# Antibody Fv variants against an XRE family transcriptional regulator

The site on this Lactobacillaceae XRE family transcriptional regulator posed a mixed chemical problem. Its helices displayed tyrosines among glutamates and an arginine, while an adjoining loop exposed backbone and hydroxyl groups. A binder had to cover nonpolar surface while accommodating charges of both signs.

Target sequence: MVAITINQSYLDRVGRLIGDIYAAQMKEKEVYEYLGVSKTTWMNVKSGLAGQNTINRVLNGAETYVAGVLNERRKQIN

Starting Fv: VH: QVQLVQSGAEVKKPGASVKVSCKASGYTFDDYSIHWVRQAPGQGLEWMGYIIPLHGYAKYNEKFKGKATMTSDTSASTAYMELSSLRSDDTAVYYCARFMKPEPGDKEYWGQGTTVTVSS VL: DIVMTQSPSTLSASVGDRVTITCKASQSIYNVLAWYQQKPGKAPKLLISDATRLQSGVPSRFSGSGSGTEFTLTISSLQPDDFATYFCQQLRKIPYTFGQGTKLEIK

Predicted structure:
């Protein structure tokens, strides 16, 4: 395992994503299965233990997916 | 640029096995899951599962557990699906696909399909 | 499993017509729905992702709408090239089920 330096900006990004998943009334499993990643990969991404390209792809994909769901919930309320 | 090329048509007898290949090119094979979808003659599309080449993890539609085995070989940029204990109702076209993710600029790519015919 | 039900199963229309195909999910799939076009002997082609996002290279006469459990694919002015079978697919929850298809016949 390569030693991983995780800055506060990364932790803040992950925290916002997890909060958004719960605000969307989703489970994390729905997100990582949609992205085509295993639970282990998902956990490694959250902890910064995956390669940088994997982290970027998974977080970008998750943020996009969850943002879309949150936007749809807002439309249904209006 | 991105291309998925599948192995050729197969004719099998009931009880046999078949292994369909899906060779990827034009992208980093480990970066995407490969999905398998089947279509029986004159029928709709049926999602079978996916494999994650990076880790070899496969997730199956419960209907196909025990029937299908999905594997990959990163050095060959190739995904495989093996169907065991073939029956006549396994006759179908089998597609591999790299599904689009909800990311800007991403695209979806499909193989040309592999016809598997099971007849006695 | 989330059941996707398309209507109609077959649709006959003339060039220039506005065509609407409907897909209903047995439970909410938010906006996580794709529309596909399939011509005989060919793999499916993705038209629309996330219910409304038109894919590059797809003519602007195609549009998608809906969220939750009801979705529509609209072709605003039908062209001869649009003869095909159309499928919806939900991508919220494994297994990622397809609708049964709508065969669009041009007359």
């Amino acid at each position: 395992m390569v030693a991983i330096t995780i800055n506060q900006s990364y932790l803040d990004r992950v925290g916002r994503l997890i909060g958004d998943i719960y605000a969307a009334q989703m489970k994390e499993k729905e997100v990582y299965e949609y992205l085509g990643v295993s639970k282990t990969t998902w956990m490694n991404v959250k902890s910064g233990l995956a390669g940088q390209n994997t982290i970027n792809r998974v977080l970008n994909g998750a943020e996009t997916y969850v943002a879309g769901v949150l936007n749809e919930r807002r439309k249904q309320i209006n | 640029q991105v291309q998925l090329v599948q192995s050729g048509a197969e004719v099998k007898k009931p009880g046999a096995s078949v292994k369909v290949s899906c060779k990827a090119s034009g992208y980093t094979f480990d970066d995407y899951s490969i999905h398998w979808v089947r279509q029986a003659p004159g029928q709709g599309l049926e999602w079978m599962g996916y494999i994650i080449p990076l880790h070899g993890y496969a997730k199956y539609n419960e209907k196909f557990k025990g029937k299908a085995t999905m594997t990959s070989d990163t050095s060959a940029s190739t995904a495989y699906m093996e169907l065991s204990s073939l029956r006549s109702d396994d006759t179908a076209v089998y597609y591999c696909a790299r599904f689009m993710k909800p990311e800007p600029g991403d695209k979806e790519y499909w193989g040309q399909g592999t016809t598997v015919t099971v007849s006695s | 499993d989330i059941v996707m039900t398309q209507s109609p199963s077959t649709l006959s229309a003339s060039v220039g017509d506005r065509v609407t195909i409907t897909c209903k999910a047995s439970q909410s799939i938010y906006n996580v729905l794709a529309w596909y076009q399939q011509k005989p002997g060919k793999a499916p082609k993705l038209l629309i992702s996330d219910a409304t996002r038109l894919q590059s290279g797809v003519p602007s006469r195609f549009s998608g709408s809906g969220s939750g459990t009801e979705f529509t694919l609209t072709i605003s002015s039908l062209q001869p090239d649009d003869f095909a079978t159309y499928f919806c697919q939900q991508l919220r929850k494994i297994p990622y089920t397809f609708g049964q298809g709508t065969k669009l016949e041009i007359k």

All structures and binding effects were computed rather than measured. Binder residues are marked HC (heavy chain) or LC (light chain), and unmarked residues belong to the target. Numbering is sequential along each chain. Each step mutated the working design, the best variant up to that point.

## 1. HC Lys101Ile + LC Leu91Asp

HC Lys101 hydrogen-bonded to the Leu35 backbone near the like-charged Arg57, and LC Leu91 rested against Tyr34. With both mutations in place, the binder was predicted to underperform the working design. No reliable pose emerged, but a lost hydrogen bond or a carboxylate against the aromatic ring may have contributed.

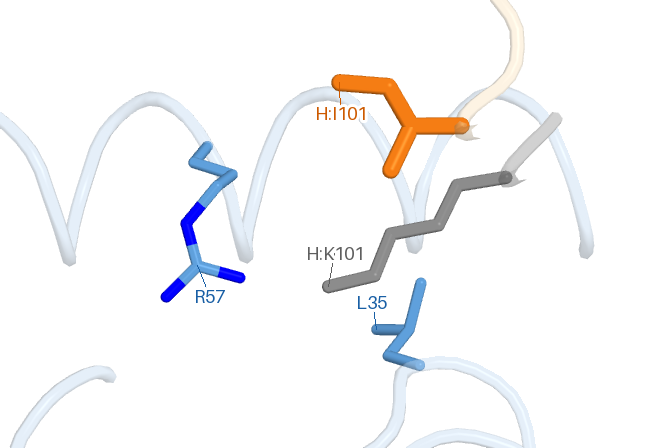
HC Lys101Ile overlaid on the earlier pose near Leu35 and Arg57, with the old side chain gray, the new one orange and target residues blue. Only one of the repeated predictions is pictured each time, with dashes for its possible hydrogen bonds; the text goes by what most predictions agree on, which may be fewer bonds.

## 2. HC Asp31Thr + HC Lys59Tyr

The HC Asp31 backbone hydrogen-bonded to Arg57, while HC Lys59 formed a salt bridge with Glu33 near Lys29. The variant's effect was to reduce predicted binding. Its placement was uncertain, although tyrosine could not have kept the ion pair.

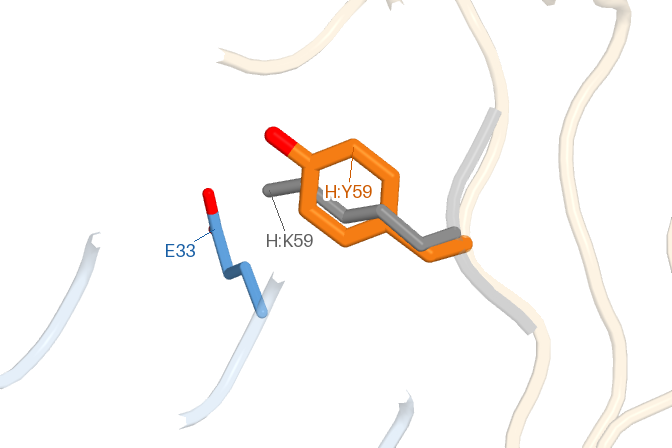
HC Lys59Tyr near Glu33, overlaid on the earlier pose.

## 3. HC Asp30Thr

HC Asp30, in CDR-H1, had no persistent target contact. Where threonine replaced it, predicted affinity slipped. The complex could not be modelled confidently, and the contacts offered no explanation.

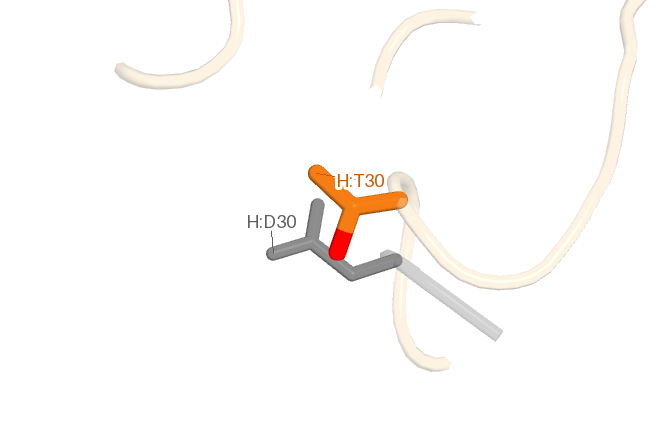
HC Asp30Thr, with no target residue close enough to draw.

## 4. HC Tyr50Val + LC Val32Asp

HC Tyr50 grazed Glu33, Gly36 and Val37, and LC Val32 sat against Tyr34 and Tyr65. With this pair in place, the binder fell behind the working design in predicted binding. No dependable pose resulted; burying a charge between the target's tyrosines was one plausible cost.

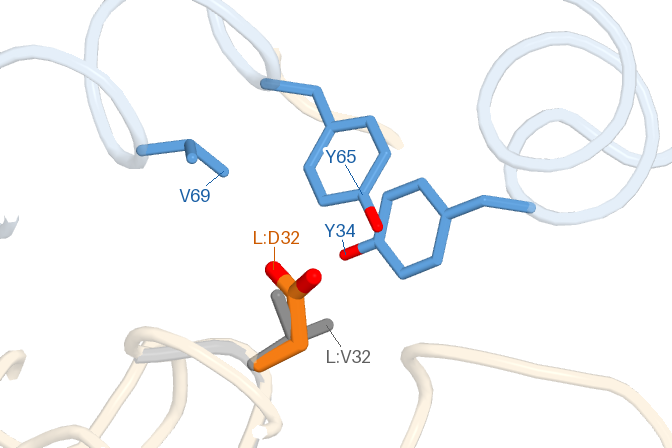
LC Val32Asp near Tyr34, Tyr65 and Val69, overlaid on the earlier pose.

## 5. HC His55Asp + HC Tyr57Asp + LC Lys93Asp

In CDR-H2, HC His55 hydrogen-bonded to Thr41 and HC Tyr57 lay against Ser38, while LC Lys93 in CDR-L3 had no steady partner. Together the mutations greatly improved predicted binding, and the variant became the working design.

HC Asp55 bonded to both Ser38 and Thr41, probably because a carboxylate accepts hydrogen bonds well from hydroxyls. HC Asp57 only brushed Ser38, and LC Asp93 lay near the like-charged Glu30 and Glu33. Elsewhere, HC Tyr50 gained a hydrogen bond to the Glu33 backbone and LC Tyr30 one to Glu30, while HC Pro102 lost its backbone bond to Thr64. No single mutation could be credited.

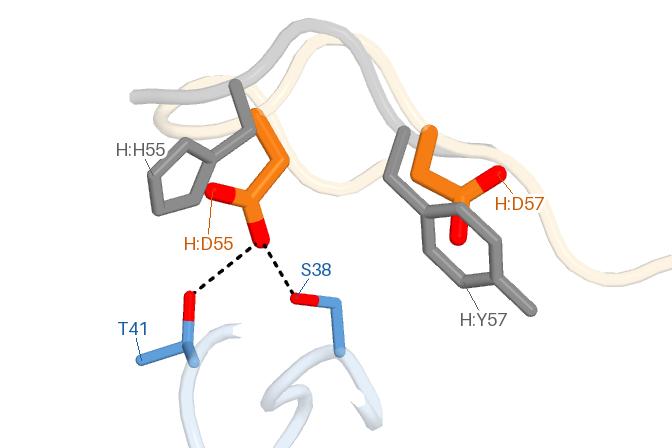
HC His55Asp + HC Tyr57Asp beside Ser38 and Thr41.

## 6. HC Asp31Trp + HC Met100Phe + LC Asn31Glu

HC Asp31 now formed a salt bridge with Arg57, HC Met100 grazed Tyr34, and LC Asn31 contacted Glu72. Where these mutations were made, predicted affinity dropped sharply. The pose was unresolved, but losing the bridge and placing an acid beside Glu72 were likely penalties.

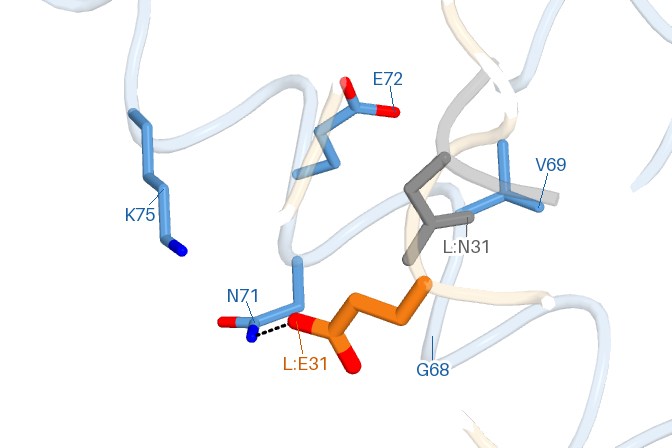
LC Asn31Glu near Val69, Glu72 and Lys75.

## 7. LC Leu91Pro

LC Leu91, in CDR-L3, leaned on Tyr34. With proline in place, the binder was predicted to underperform the working design. Proline still touched Tyr34, but the pose shifted: HC Tyr32 and HC Ser33 gained hydrogen bonds, HC Tyr50 lost its bond to Glu33, and both it and HC Ile52 left Gly36. Proline's constrained backbone may have reseated the Fv.

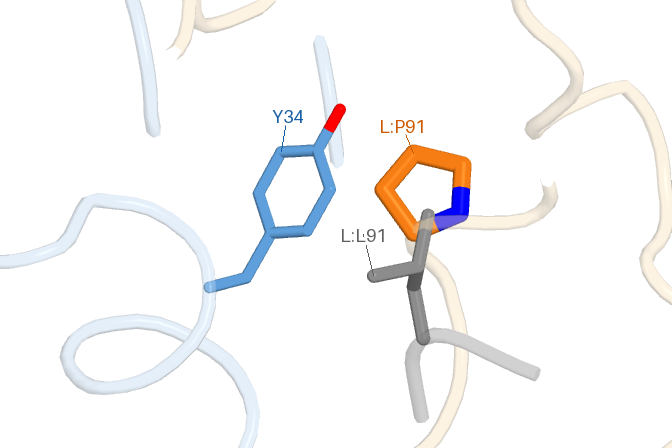
LC Leu91Pro beside Tyr34.

## 8. HC Met100Lys

HC Met100, in CDR-H3, made only glancing contact with Tyr34. The mutation's effect was to improve predicted binding, and it was carried forward. Lysine touched Tyr34 just as lightly, while HC Ser33 gained a hydrogen bond to the Gly36 backbone and HC Pro102 lost contact with Gly61. The benefit was probably indirect.

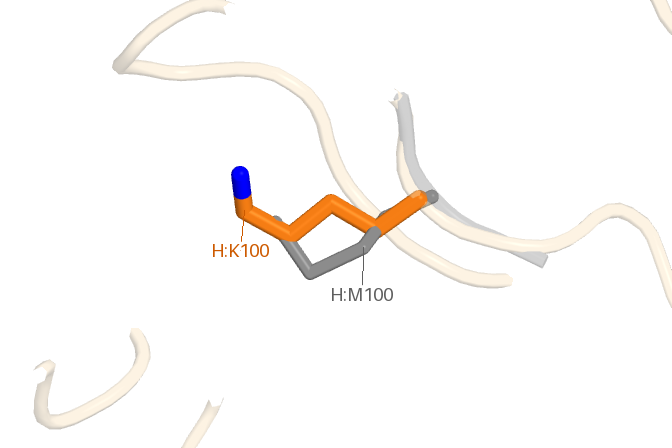
HC Met100Lys, with no target residue close enough to draw.

## 9. HC Leu54Ile + HC Pro102Leu + LC Tyr30Ala

HC Leu54 skimmed Thr54, and HC Pro102 nestled among Tyr34, Leu35, Thr64 and Tyr65. LC Tyr30 covered Met26 and Val69 and hydrogen-bonded to Glu30 and the Gln25 backbone. Where all three were replaced, predicted affinity fell steeply. No reliable pose remained, possibly because two packing sites were disturbed at once.

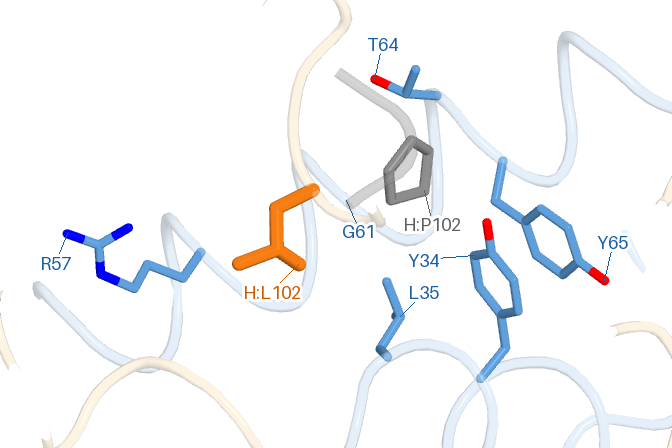
HC Pro102Leu among Tyr34, Leu35, Thr64 and Tyr65, overlaid on the earlier pose.

## 10. HC Leu54Glu + LC Tyr30Ser + LC Ile94Leu

HC Leu54 and LC Tyr30 had the contacts just described, and LC Ile94 lay against Glu33. With these mutations in place, the binder was predicted to trail the working design by a wide margin. Its pose was uncertain, but serine was probably too short to replace the aromatic ring and its distant hydroxyl.

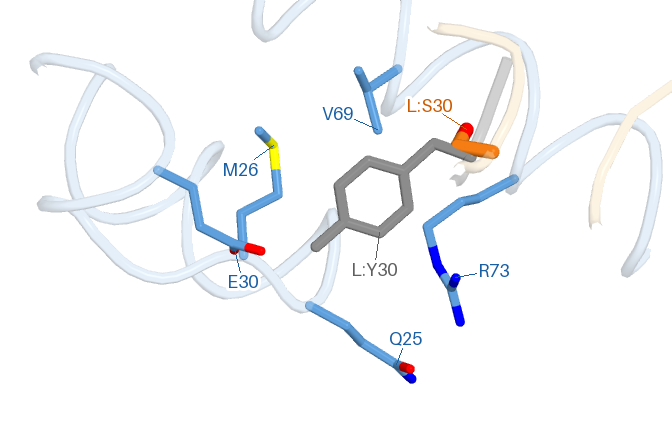
LC Tyr30Ser near Gln25, Met26, Glu30 and Val69.

## 11. HC Asp55Ile + LC Tyr30Trp

HC Asp55 bonded to Ser38 and Thr41, and LC Tyr30 to Gln25 and Glu30. The variant's effect was a large reduction in predicted binding, with no trustworthy pose. Isoleucine's side chain cannot hydrogen-bond, and the bulkier tryptophan lacks a hydroxyl, so either could have been responsible.

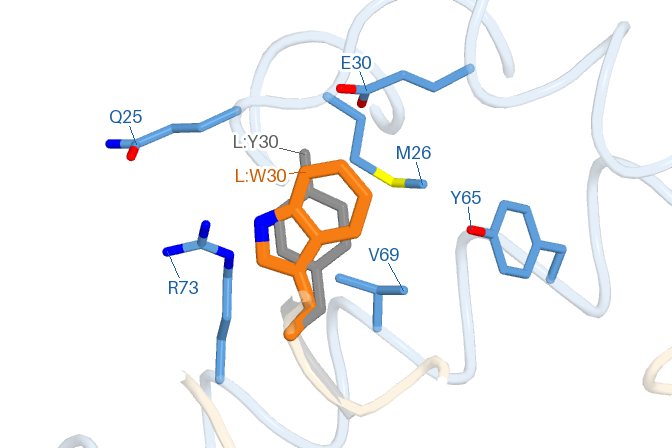
LC Tyr30Trp near Gln25, Met26, Glu30 and Val69, overlaid on the earlier pose.

## 12. HC Ile52Leu + HC Leu54Gly + HC Asp55Ser

HC Ile52 lay along Gly36, Val37 and Ser38, HC Leu54 grazed Thr54, and HC Asp55 held Ser38 and Thr41. Where these mutations were made, predicted affinity fell sharply. HC Leu52 missed Val37, the other two new residues made no lasting contact, and HC Ser33 and HC Tyr50 released Gly36. A looser hold on this target loop was the likely cause.

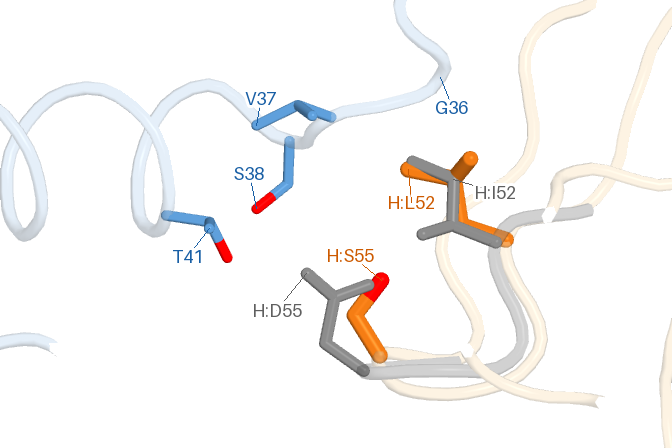
HC Ile52Leu + HC Asp55Ser beside Gly36, Val37, Ser38 and Thr41.

## 13. HC Asp30Thr + LC Arg92Lys

HC Asp30 still lacked a steady partner, while LC Arg92 formed a salt bridge with Glu30. With both mutations in place, the binder was predicted to outperform the working design, and replaced it. LC Lys92 kept the bridge, and HC Thr30 lightly touched Arg57. These contacts did not explain the gain. Because HC Asp30Thr alone was unfavorable in step 3, either the accompanying mutation or the changed background presumably mattered.

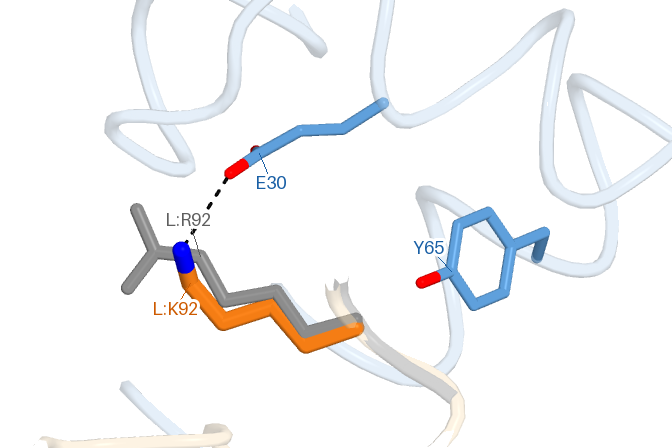
LC Arg92Lys near Glu30 and Tyr65.

## 14. HC Asp31Thr + HC Ser33Asp + LC Tyr30Ala

HC Asp31 engaged Asn53 and Arg57, HC Ser33 bonded to the Gly36 backbone, and LC Tyr30 contacted Gln25, Met26 and Val69. The combined effect was to weaken predicted binding greatly. No pose could be assigned confidently, though removing both a salt bridge and aromatic packing was probably costly.

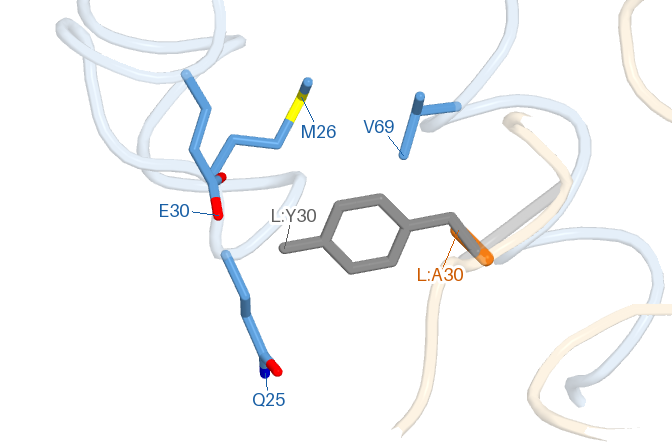
LC Tyr30Ala near Gln25, Met26, Glu30 and Val69, overlaid on the earlier pose.

## 15. HC Ile52Thr + HC Lys101Gln

HC Ile52 covered Gly36 through Ser38, and HC Lys101 sat near Arg57. Where both mutations were made, predicted affinity slipped. HC Thr52 hydrogen-bonded to the Gly36 backbone and HC Gln101 met Leu35, but HC Tyr50 lost its bond to Glu33. That loss and reduced loop packing may have outweighed any relief of charge repulsion.

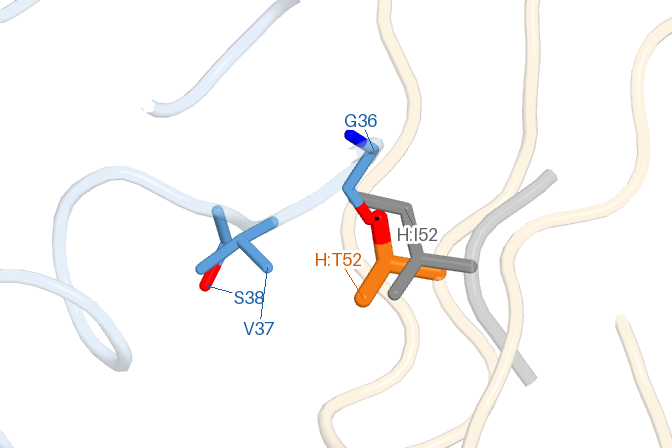
HC Ile52Thr beside Gly36, Val37 and Ser38.

## The final design and the target's preferences

The step 13 variant was best overall, with predicted binding far above the start. It carried HC Asp30Thr + HC His55Asp + HC Tyr57Asp + HC Met100Lys + LC Arg92Lys + LC Lys93Asp.

Final Fv: VH: QVQLVQSGAEVKKPGASVKVSCKASGYTFTDYSIHWVRQAPGQGLEWMGYIIPLDGDAKYNEKFKGKATMTSDTSASTAYMELSSLRSDDTAVYYCARFKKPEPGDKEYWGQGTTVTVSS VL: DIVMTQSPSTLSASVGDRVTITCKASQSIYNVLAWYQQKPGKAPKLLISDATRLQSGVPSRFSGSGSGTEFTLTISSLQPDDFATYFCQQLKDIPYTFGQGTKLEIK

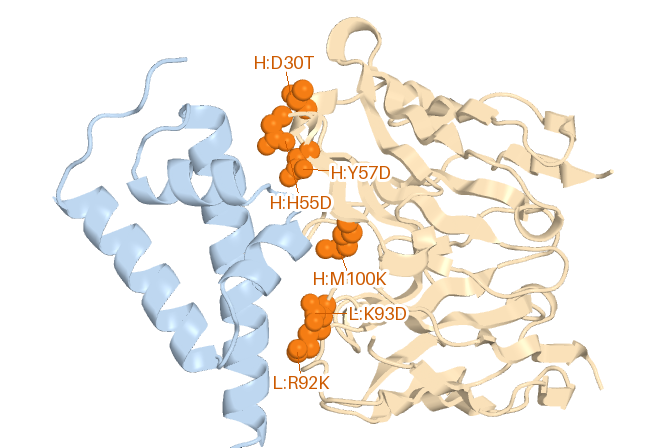
The final complex, with the target pale blue, the binder pale orange and side chains that differ from the start as orange spheres.

The predictions favored a nonpolar center, with HC Pro102, LC Val32 and LC Leu91 covering the Tyr34 and Tyr65 patch, and LC Tyr30 supplying a ring over Met26 and Val69. Along the target's loop, they favored branched HC Ile52 for packing, hydroxyls at HC Ser33 and HC Tyr50 for nearby backbone bonds, and a carboxylate at HC Asp55 for Ser38 and Thr41. Complementary charges completed the modelled interface: HC Asp31 with Arg57, HC Lys59 with Glu33, and LC Lys92 with Glu30. Lysine was also preferred to methionine at HC position 100, despite little direct contact.

The predictions disfavored proline at LC position 91, along with variants that put acids against the target's tyrosines, removed salt bridges, or replaced LC Tyr30, HC Ile52 or HC Asp55. Most of those mutations came in groups, so their individual costs remained inferences.